# A minibinder on the surface of a FlgD Ig-like domain-containing protein

The surface covered by the binder is a stretch of beta strand, rich in hydrophobic and aromatic side chains, flanked by loops bearing polar and acidic groups. It belongs to a FlgD Ig-like domain-containing protein from an unclassified bacterium, and the sequence may represent a single domain.

Target sequence: MMRTLSKWVILVSIVGLLGSGCKNPFKSEEPTKQRIRVLMNNEYLVDTGRYVAYWDGKNADGNYIAAGKYIVLLEAKDFNDQAYVTAEEGGKPGANNQQQVELGFYSRYALESPYPNPFKILSGVNIPFLVPQAGRVKISIYKD

Starting binder, 70 residues: NQESAAMSPLLQRVVRELRKEFRKLAAEAQRTGDQQEGKRQFERAVEEKMERYPEHREALEAMLSRLKVQ

Structure prediction before any mutation:
């Protein structure tokens, strides 16, 4: 997988309101934080409801994370939101896992408060969210 | 004894039909903005199945008890 910087240079053809644009389109949101894991990668969820995703405290390589603060980012159609979680040493592998879905009728996407917070790294953390319509959802974890 | 072996073929079909109805009602609720009416219509659909298949009443009641609206 390759990302080339020339892709960004090509986007420079944004005419952009050069004259009036104090806001240069250059301000594309470059990530300043380290992505630790993609927990759900644009997974198509056909059922509406309340979902609880579970993060087992492991990074993308399968290793446990360091204690500290992390950001949970939820992305869906025309929606994103983030929540902060604090990870602490300890716990028991898998002890907090409450991954599930409960069907329901909802009017909007929402990212609810992850729990427990703070969480013991080994025990993991639950990430509840609402899905109002069939569609794709991405959940990413970043180091804060 | 806990997977699909615990659910009869008839109950599997009824649940599949109800999930299809749920998806239709949820899509309609999004279009109209009336999630409560979607819930009421789904409850009626489940109740109709409970009347038609009383041997599955407990499983179908469990489905209703977890249904949420927000």
């Amino acid at each position: 997988m390759m990302r080339t910087l020339s892709k960004w240079v090509i986007l420079v053809s944004i005419v952009g309101l050069l004259g009036s644009g104090c806001k240069n389109p250059f301000k594309s949101e470059e990530p300043t934080k380290q992505r630790i894991r993609v927990l759900m990668n644009n997974e198509y969820l056909v059922d509406t409801g309340r979902y609880v995703a579970y993060w087992d405290g492991k990074n993308a390589d399968g290793n446990y994370i360091a204690a500290g603060k992390y950001i949970v980012l939820l992305e869906a159609k025309d929606f994103n939101d983030q929540a902060y979680v604090t990870a602490e040493e300890g716990g028991k592998p898998g002890a907090n896992n409450q991954q599930q879905v409960e069907l329901g009728f909802y009017s909007r996407y929402a990212l609810e408060s992850p729990y427990p917070n703070p969480f013991k790294i080994l025990s993991g953390v639950n990430i509840p969210f609402l899905v109002p319509q069939a569609g794709r959802v991405k959940i990413s974890i970043y180091k804060d | 004894n806990q997977e699909s072996a615990a659910m009869s073929p008839l109950l599997q079909r009824v649940v599949r039909e109800l999930r299809k109805e749920f998806r239709k009602l949820a899509a309609e609720a999004q279009r109209t903005g009336d999630q409560q009416e979607g819930k009421r219509q789904f409850e009626r659909a489940v109740e109709e199945k409970m009347e038609r298949y009383p041997e599955h009443r407990e499983a179908l009641e469990a489905m209703l008890s977890r249904l949420k609206v927000q």

All structures and binding effects described here come from computation, not from experiment.

At the start, binder helices 2 and 3 surround target F105, while a short C-terminal strand pairs with the target backbone at F105 and S107. Binder R19 and R23 form salt bridges with target D47. Each design mutates the incumbent, the best binder so far, and is compared with it.

## Design 1: A26V+L67F

Binder A26, in helix 2, lies against target T48 and F105, and L67, in the loop before the binder's strand, also touches F105. Swap in A26V+L67F and the binder ends up far weaker in the prediction.

No reliable pose emerges. Both mutations add bulk beside the same ring, so crowding is plausible, but their effects cannot be separated. The starting binder remains the incumbent.

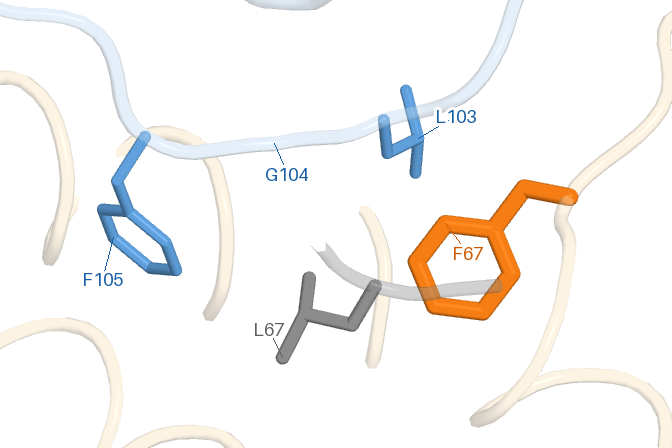
L67F overlaid on the earlier pose near target L103, G104 and F105, with the old side chain gray, the new one orange and target residues blue. The close-ups each come from a single predicted structure, whose polar contacts are dashed; the text counts only contacts that most of the models share.

## Design 2: Q30L+L67V

Binder Q30, in helix 2, rests on target P132 and Q133 and hydrogen-bonds to the latter; L67 touches F105. With Q30L+L67V, the predicted hold on the target is essentially unchanged.

The pose shifts. L30 gives up the hydrogen bond but contacts S107, P132 and Q133, V67 still meets F105, and binder K68 gains a backbone hydrogen bond to target L103. Gains and losses may cancel, and the pair is not adopted.

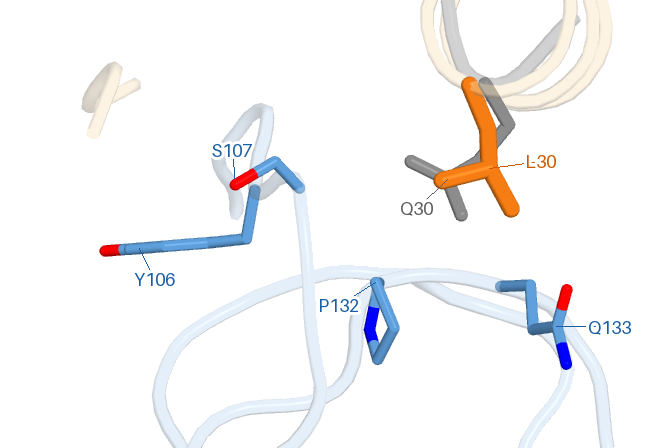
Q30L with target Y106, S107, P132 and Q133.

## Design 3: G38L

Binder G38, in helix 3, only grazes target F105. The G38L change sharply decreases the binder's predicted affinity.

The model finds no dependable arrangement of the complex. Glycine has no side chain, and its absence probably leaves room for the target ring or the binder's own neighboring residues. A sparse contact need not mean a cavity to fill. The incumbent keeps G38.

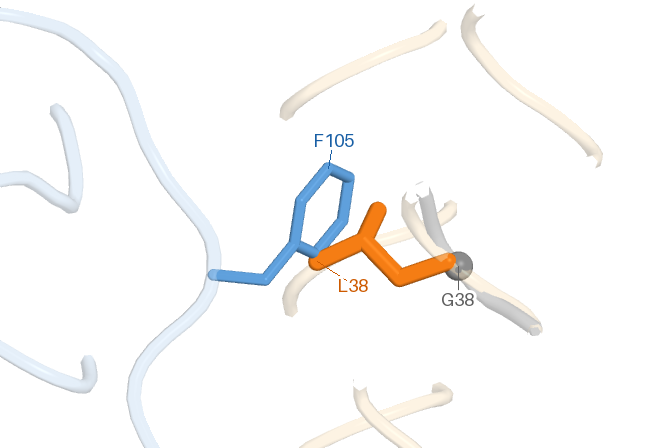
G38L overlaid on the earlier pose beside target F105.

## Design 4: Q35L+L67V

Binder Q35, in helix 3, lies across target F105, Y106 and S107, while L67 meets F105 from the loop. Per the model, Q35L+L67V probably boosts affinity.

Both new residues keep their predecessors' partners. Binder A29 gains contact with F105, and Q30 loses its hydrogen bond to Q133. Leucine plausibly suits the aromatic patch better than glutamine, whose amide is costly to remove from water. L67V also appears in the neutral design 2, but neither mutation is tested alone, so they share the credit. This design becomes the incumbent.

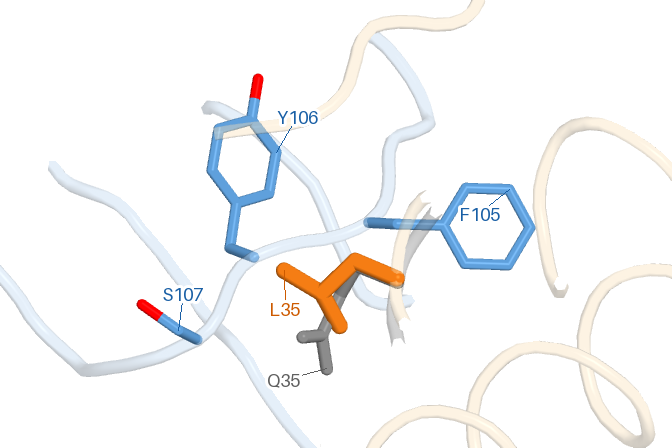
Q35L with target F105, Y106 and S107, the old binder overlaid on the new pose.

## Design 5: R23A

Binder R23, in helix 2, touches target V46 and forms a salt bridge with D47. Relative to the incumbent, R23A makes the predicted interaction much weaker.

Alanine makes no lasting contact with the target, and the pose moves. Arginine's long, positively charged side chain likely anchors this helix to the acidic loop, which a methyl group cannot reach. R23 stays.

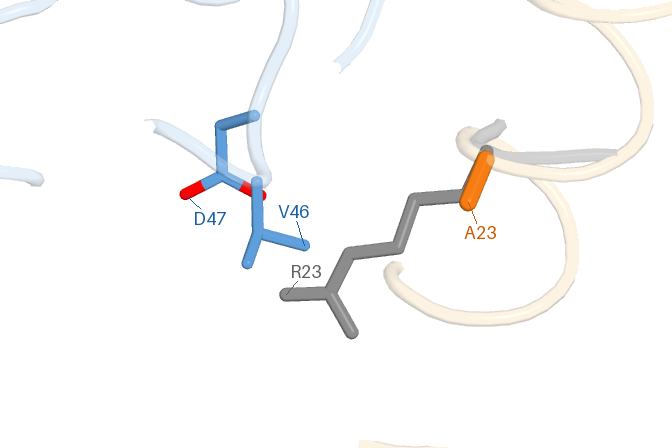
R23A with target V46 and D47.

## Design 6: R23A+F42Y

Here the removal of binder R23, the partner of target V46 and D47, is combined with a mutation of F42, which touches F105 from helix 3. For R23A+F42Y, the computed affinity is far down.

A23 again has no steady partner, while Y42 remains against F105. Since R23A alone causes a large predicted loss, the result says little about tyrosine except that it does not rescue the design. Neither mutation is kept.

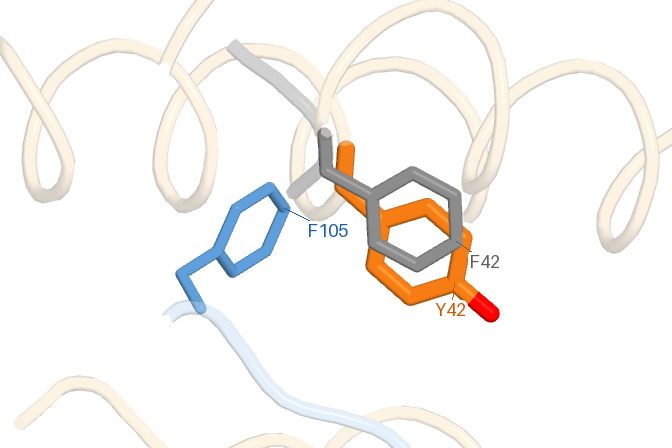
F42Y beside target F105.

## Design 7: F22H

Binder F22, in helix 2, covers target L103, G104 and F105. Swap in F22H and the model gives a stronger binder.

Histidine contacts T48, L103 and F105 and hydrogen-bonds to the backbone of G104, although binder A29 loses its contact with F105. A target glycine leaves its backbone accessible, and imidazole can satisfy a polar group there while still offering a flat ring for packing. That combination likely explains the gain, and H22 joins the incumbent.

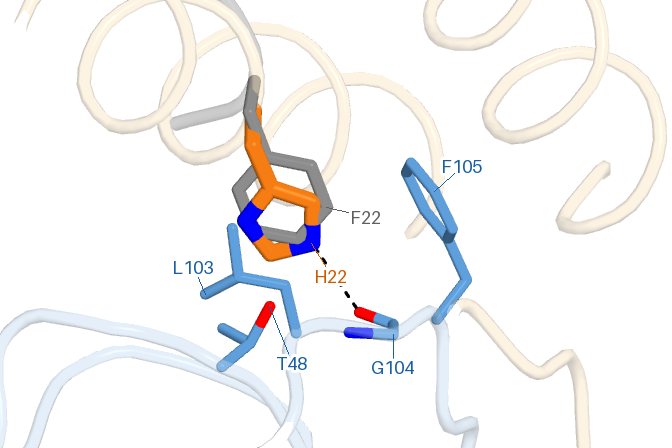
F22H with target T48, L103, G104 and F105.

## Design 8: R19K

Binder R19, a helical turn from R23, also forms a salt bridge with target D47. With R19K, the modelled hold on the target stays about the same.

Lysine merely brushes D47 and L103. The lost bridge seems to matter little, perhaps because the positive charge remains nearby and R23 is still available to the aspartate. The incumbent retains R19.

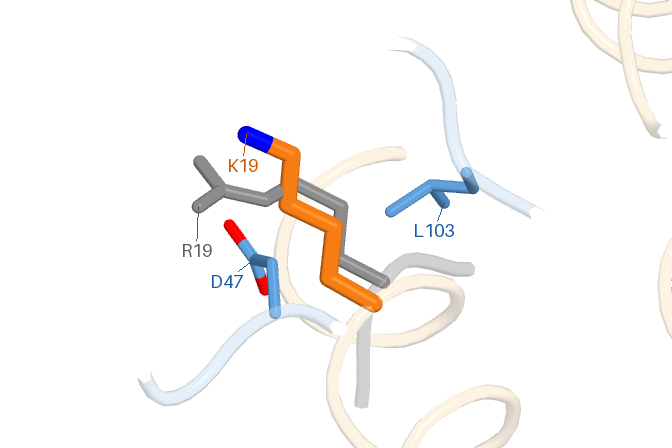
R19K with target D47 and L103.

## Design 9: M63F+K68R

Binder M63, in helix 4, hardly reaches target L103, and K68, in the strand, makes a backbone hydrogen bond with F105. Within the binder, M63F+K68R increases predicted affinity.

F63 now packs against L103, and R68 preserves the backbone bond. A broad, rigid ring may cover the leucine better than flexible methionine does, though this comparison alone cannot divide the credit. Both mutations are carried forward.

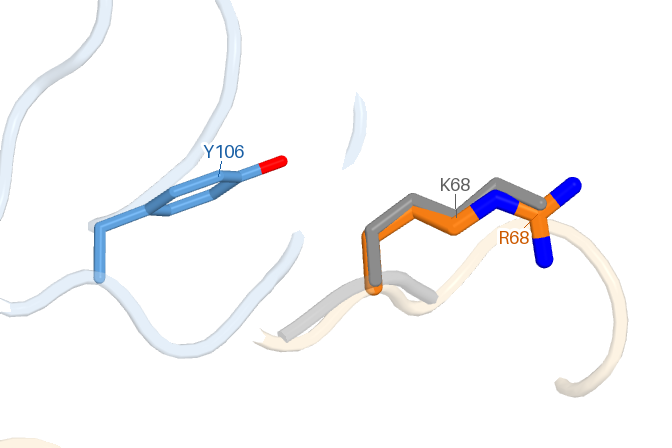
K68R beside target Y106.

## Design 10: L35K

Binder L35 lies on target F105, Y106 and S107. Per the model, L35K probably lowers affinity by a wide margin.

Lysine still touches the aromatic residues but loses S107. Binder Q30 also loses its packing on P132 and its hydrogen bonds to the backbones of Y106 and P132, which a new backbone bond between R68 and target L103 does not offset. This patch accepts neutral glutamine and leucine, so the likely problem is a charge in a partly buried site. L35 stays.

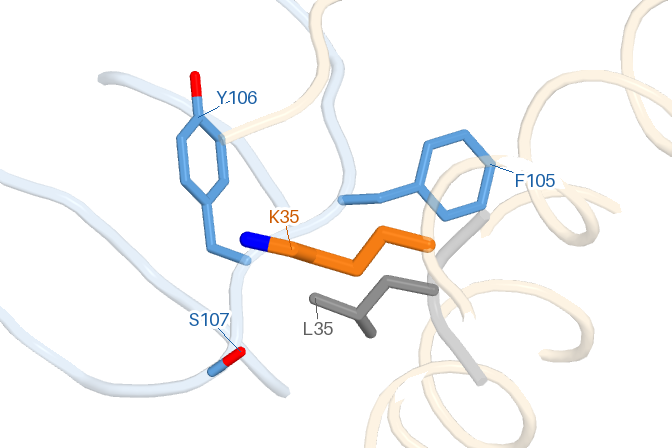
L35K with target F105, Y106 and S107.

## Design 11: V69Y+Q70Y

At the end of the binder's strand, V69 touches target F105, while Q70 rests on Y106 and pairs with the backbone of F105 and S107. Relative to the incumbent, V69Y+Q70Y makes the computed interaction far weaker.

The pose shifts, Y69 moves to target Q100 and V101, and Y70 has no stable partner. Binder V67 trades F105 for L103, and R68 loses its backbone bond to F105. The large rings together appear incompatible with the original strand pairing: side chains can disrupt even a contact made by the backbone. The pair is discarded.

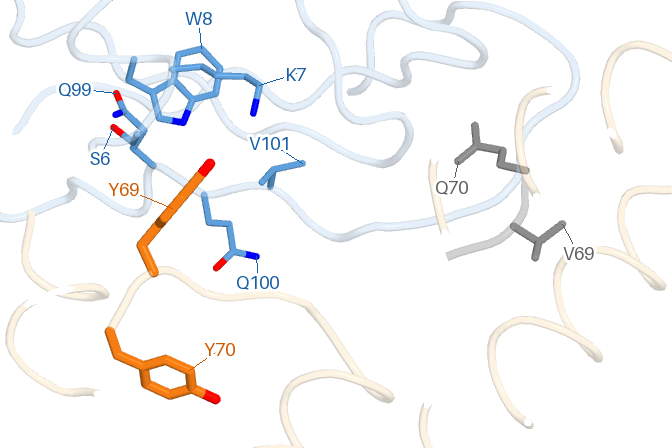
V69Y+Q70Y with target S6, K7, W8, Q99, Q100 and V101, the old binder overlaid on the new pose.

## Design 12: R23I+L35A

Binder R23 bridges to target D47, and L35 covers F105, Y106 and S107. The predicted affinity of R23I+L35A comes back steeply down.

No trustworthy pose is found. Isoleucine cannot form a salt bridge and alanine offers little surface to the aromatic patch, so either mutation could be responsible. The incumbent stands.

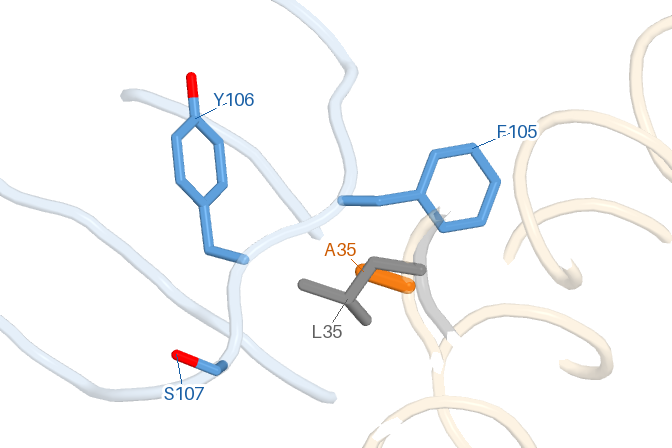
L35A with target F105, Y106 and S107.

## Design 13: K39Y

Binder K39, in helix 3, packs against target F105. Swap in K39Y and the binder is expected to bind much like the incumbent.

Tyrosine touches the same ring. Lysine's hydrocarbon stem may already supply what packing this position can offer, leaving an aromatic group little to add. K39 is retained.

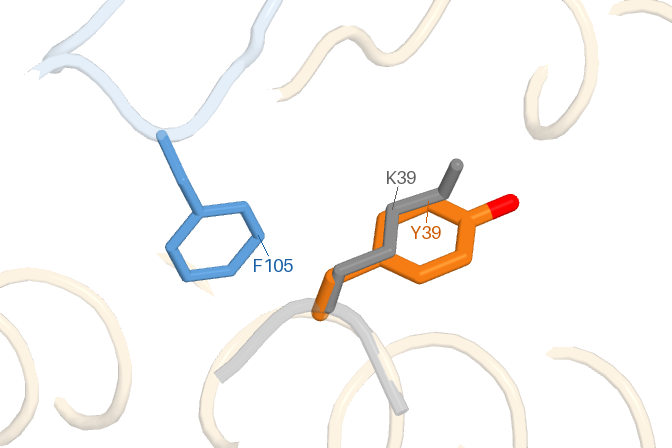
K39Y beside target F105.

## Design 14: R23K+K39L

Binder R23 pairs with target D47, and K39 lies against F105. With R23K+K39L, the predicted hold on the target loosens greatly.

K23 loses the salt bridge and only skims V46. L39 keeps contact with F105, and binder V67 and R68 gain contacts with L103. Lysine is shorter than arginine and lacks its broad hydrogen-bonding head, so charge alone may be insufficient at position 23. This fits the other losses there, although K39L may contribute. Neither is adopted.

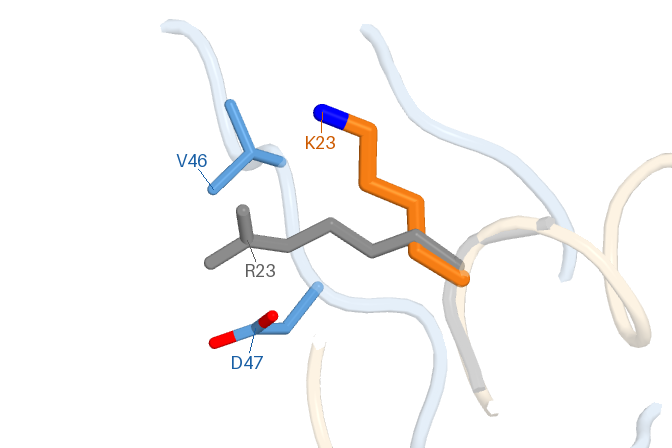
R23K with target V46 and D47.

## Design 15: R68K

Binder R68 bonds to target F105 through its backbone. Restoring the original lysine with R68K does not appreciably alter predicted affinity.

The backbone bond persists, as it can with either side chain. Binder V15 and F63 gain contact with target V12, and R66 with L11, without evident benefit. Because this design keeps F63 and matches the incumbent, M63F is the likely source of the gain in design 9. R68 stays.

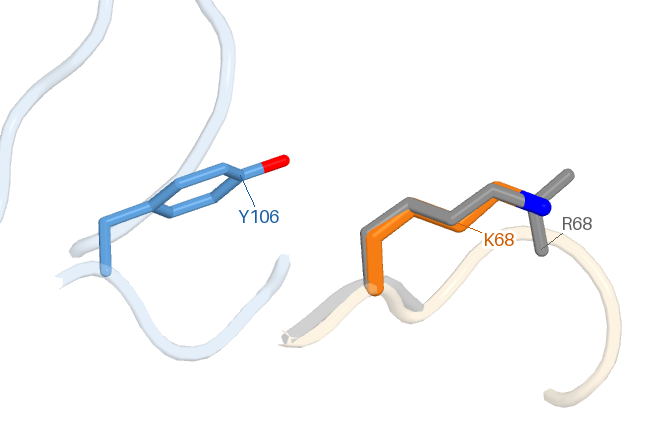
R68K beside target Y106, the old binder overlaid on the new pose.

## Design 16: F42Y+R66H

Binder F42 touches target F105, and R66, in helix 4, lies against E102. Per the model, F42Y+R66H probably lowers affinity severely.

Y42 still meets F105, but H66 makes no steady contact. Binder F63 leaves L103, and R68 and Q70 lose their backbone bonds to F105. An awkwardly buried tyrosine hydroxyl or the loss of arginine beside a glutamate could unsettle this region; neither is isolated. The incumbent is unchanged.

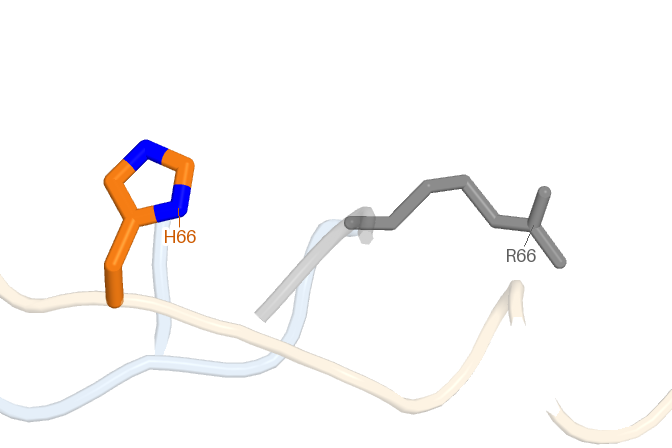
R66H, the old binder overlaid on the new pose, with no target residue near enough to be drawn.

## What the target asks of a binder

The best binder is design 9, carrying F22H+Q35L+M63F+L67V+K68R. Its predicted binding is far stronger than that of the starting binder, and its interface is modelled with confidence.

Final sequence: NQESAAMSPLLQRVVRELRKEHRKLAAEAQRTGDLQEGKRQFERAVEEKMERYPEHREALEAFLSRVRVQ

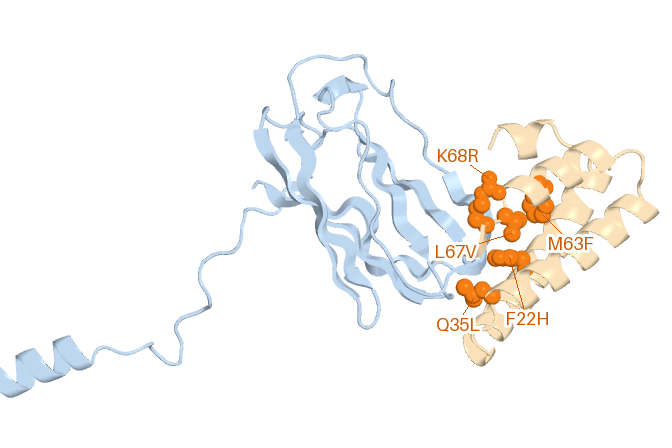
The final complex, with the target pale blue, the binder pale orange and side chains that differ from the start as orange spheres.

The predictions favor a close-fitting, largely nonpolar enclosure for target F105, built from binder L25, A26, L35, F42, V67 and V69, with glycine leaving room at 38. They favor leucine at 35 over the aromatic patch, phenylalanine at 63 against target L103, and histidine at 22 to combine packing with a hydrogen bond to the G104 backbone. Arginine at 23 anchors the binder to target D47, and binder residues 68 to 70 supply the strand pairing.

Positions 19 and 68 accept lysine or arginine, and 39 accepts lysine or tyrosine. The predictions argue against bulk at 38, lysine at 35 and the loss of R23. They also disfavor enlarging 26 and 67 together, placing tyrosines at both 69 and 70, and combining F42Y with R66H, though these warnings apply only to the pairs.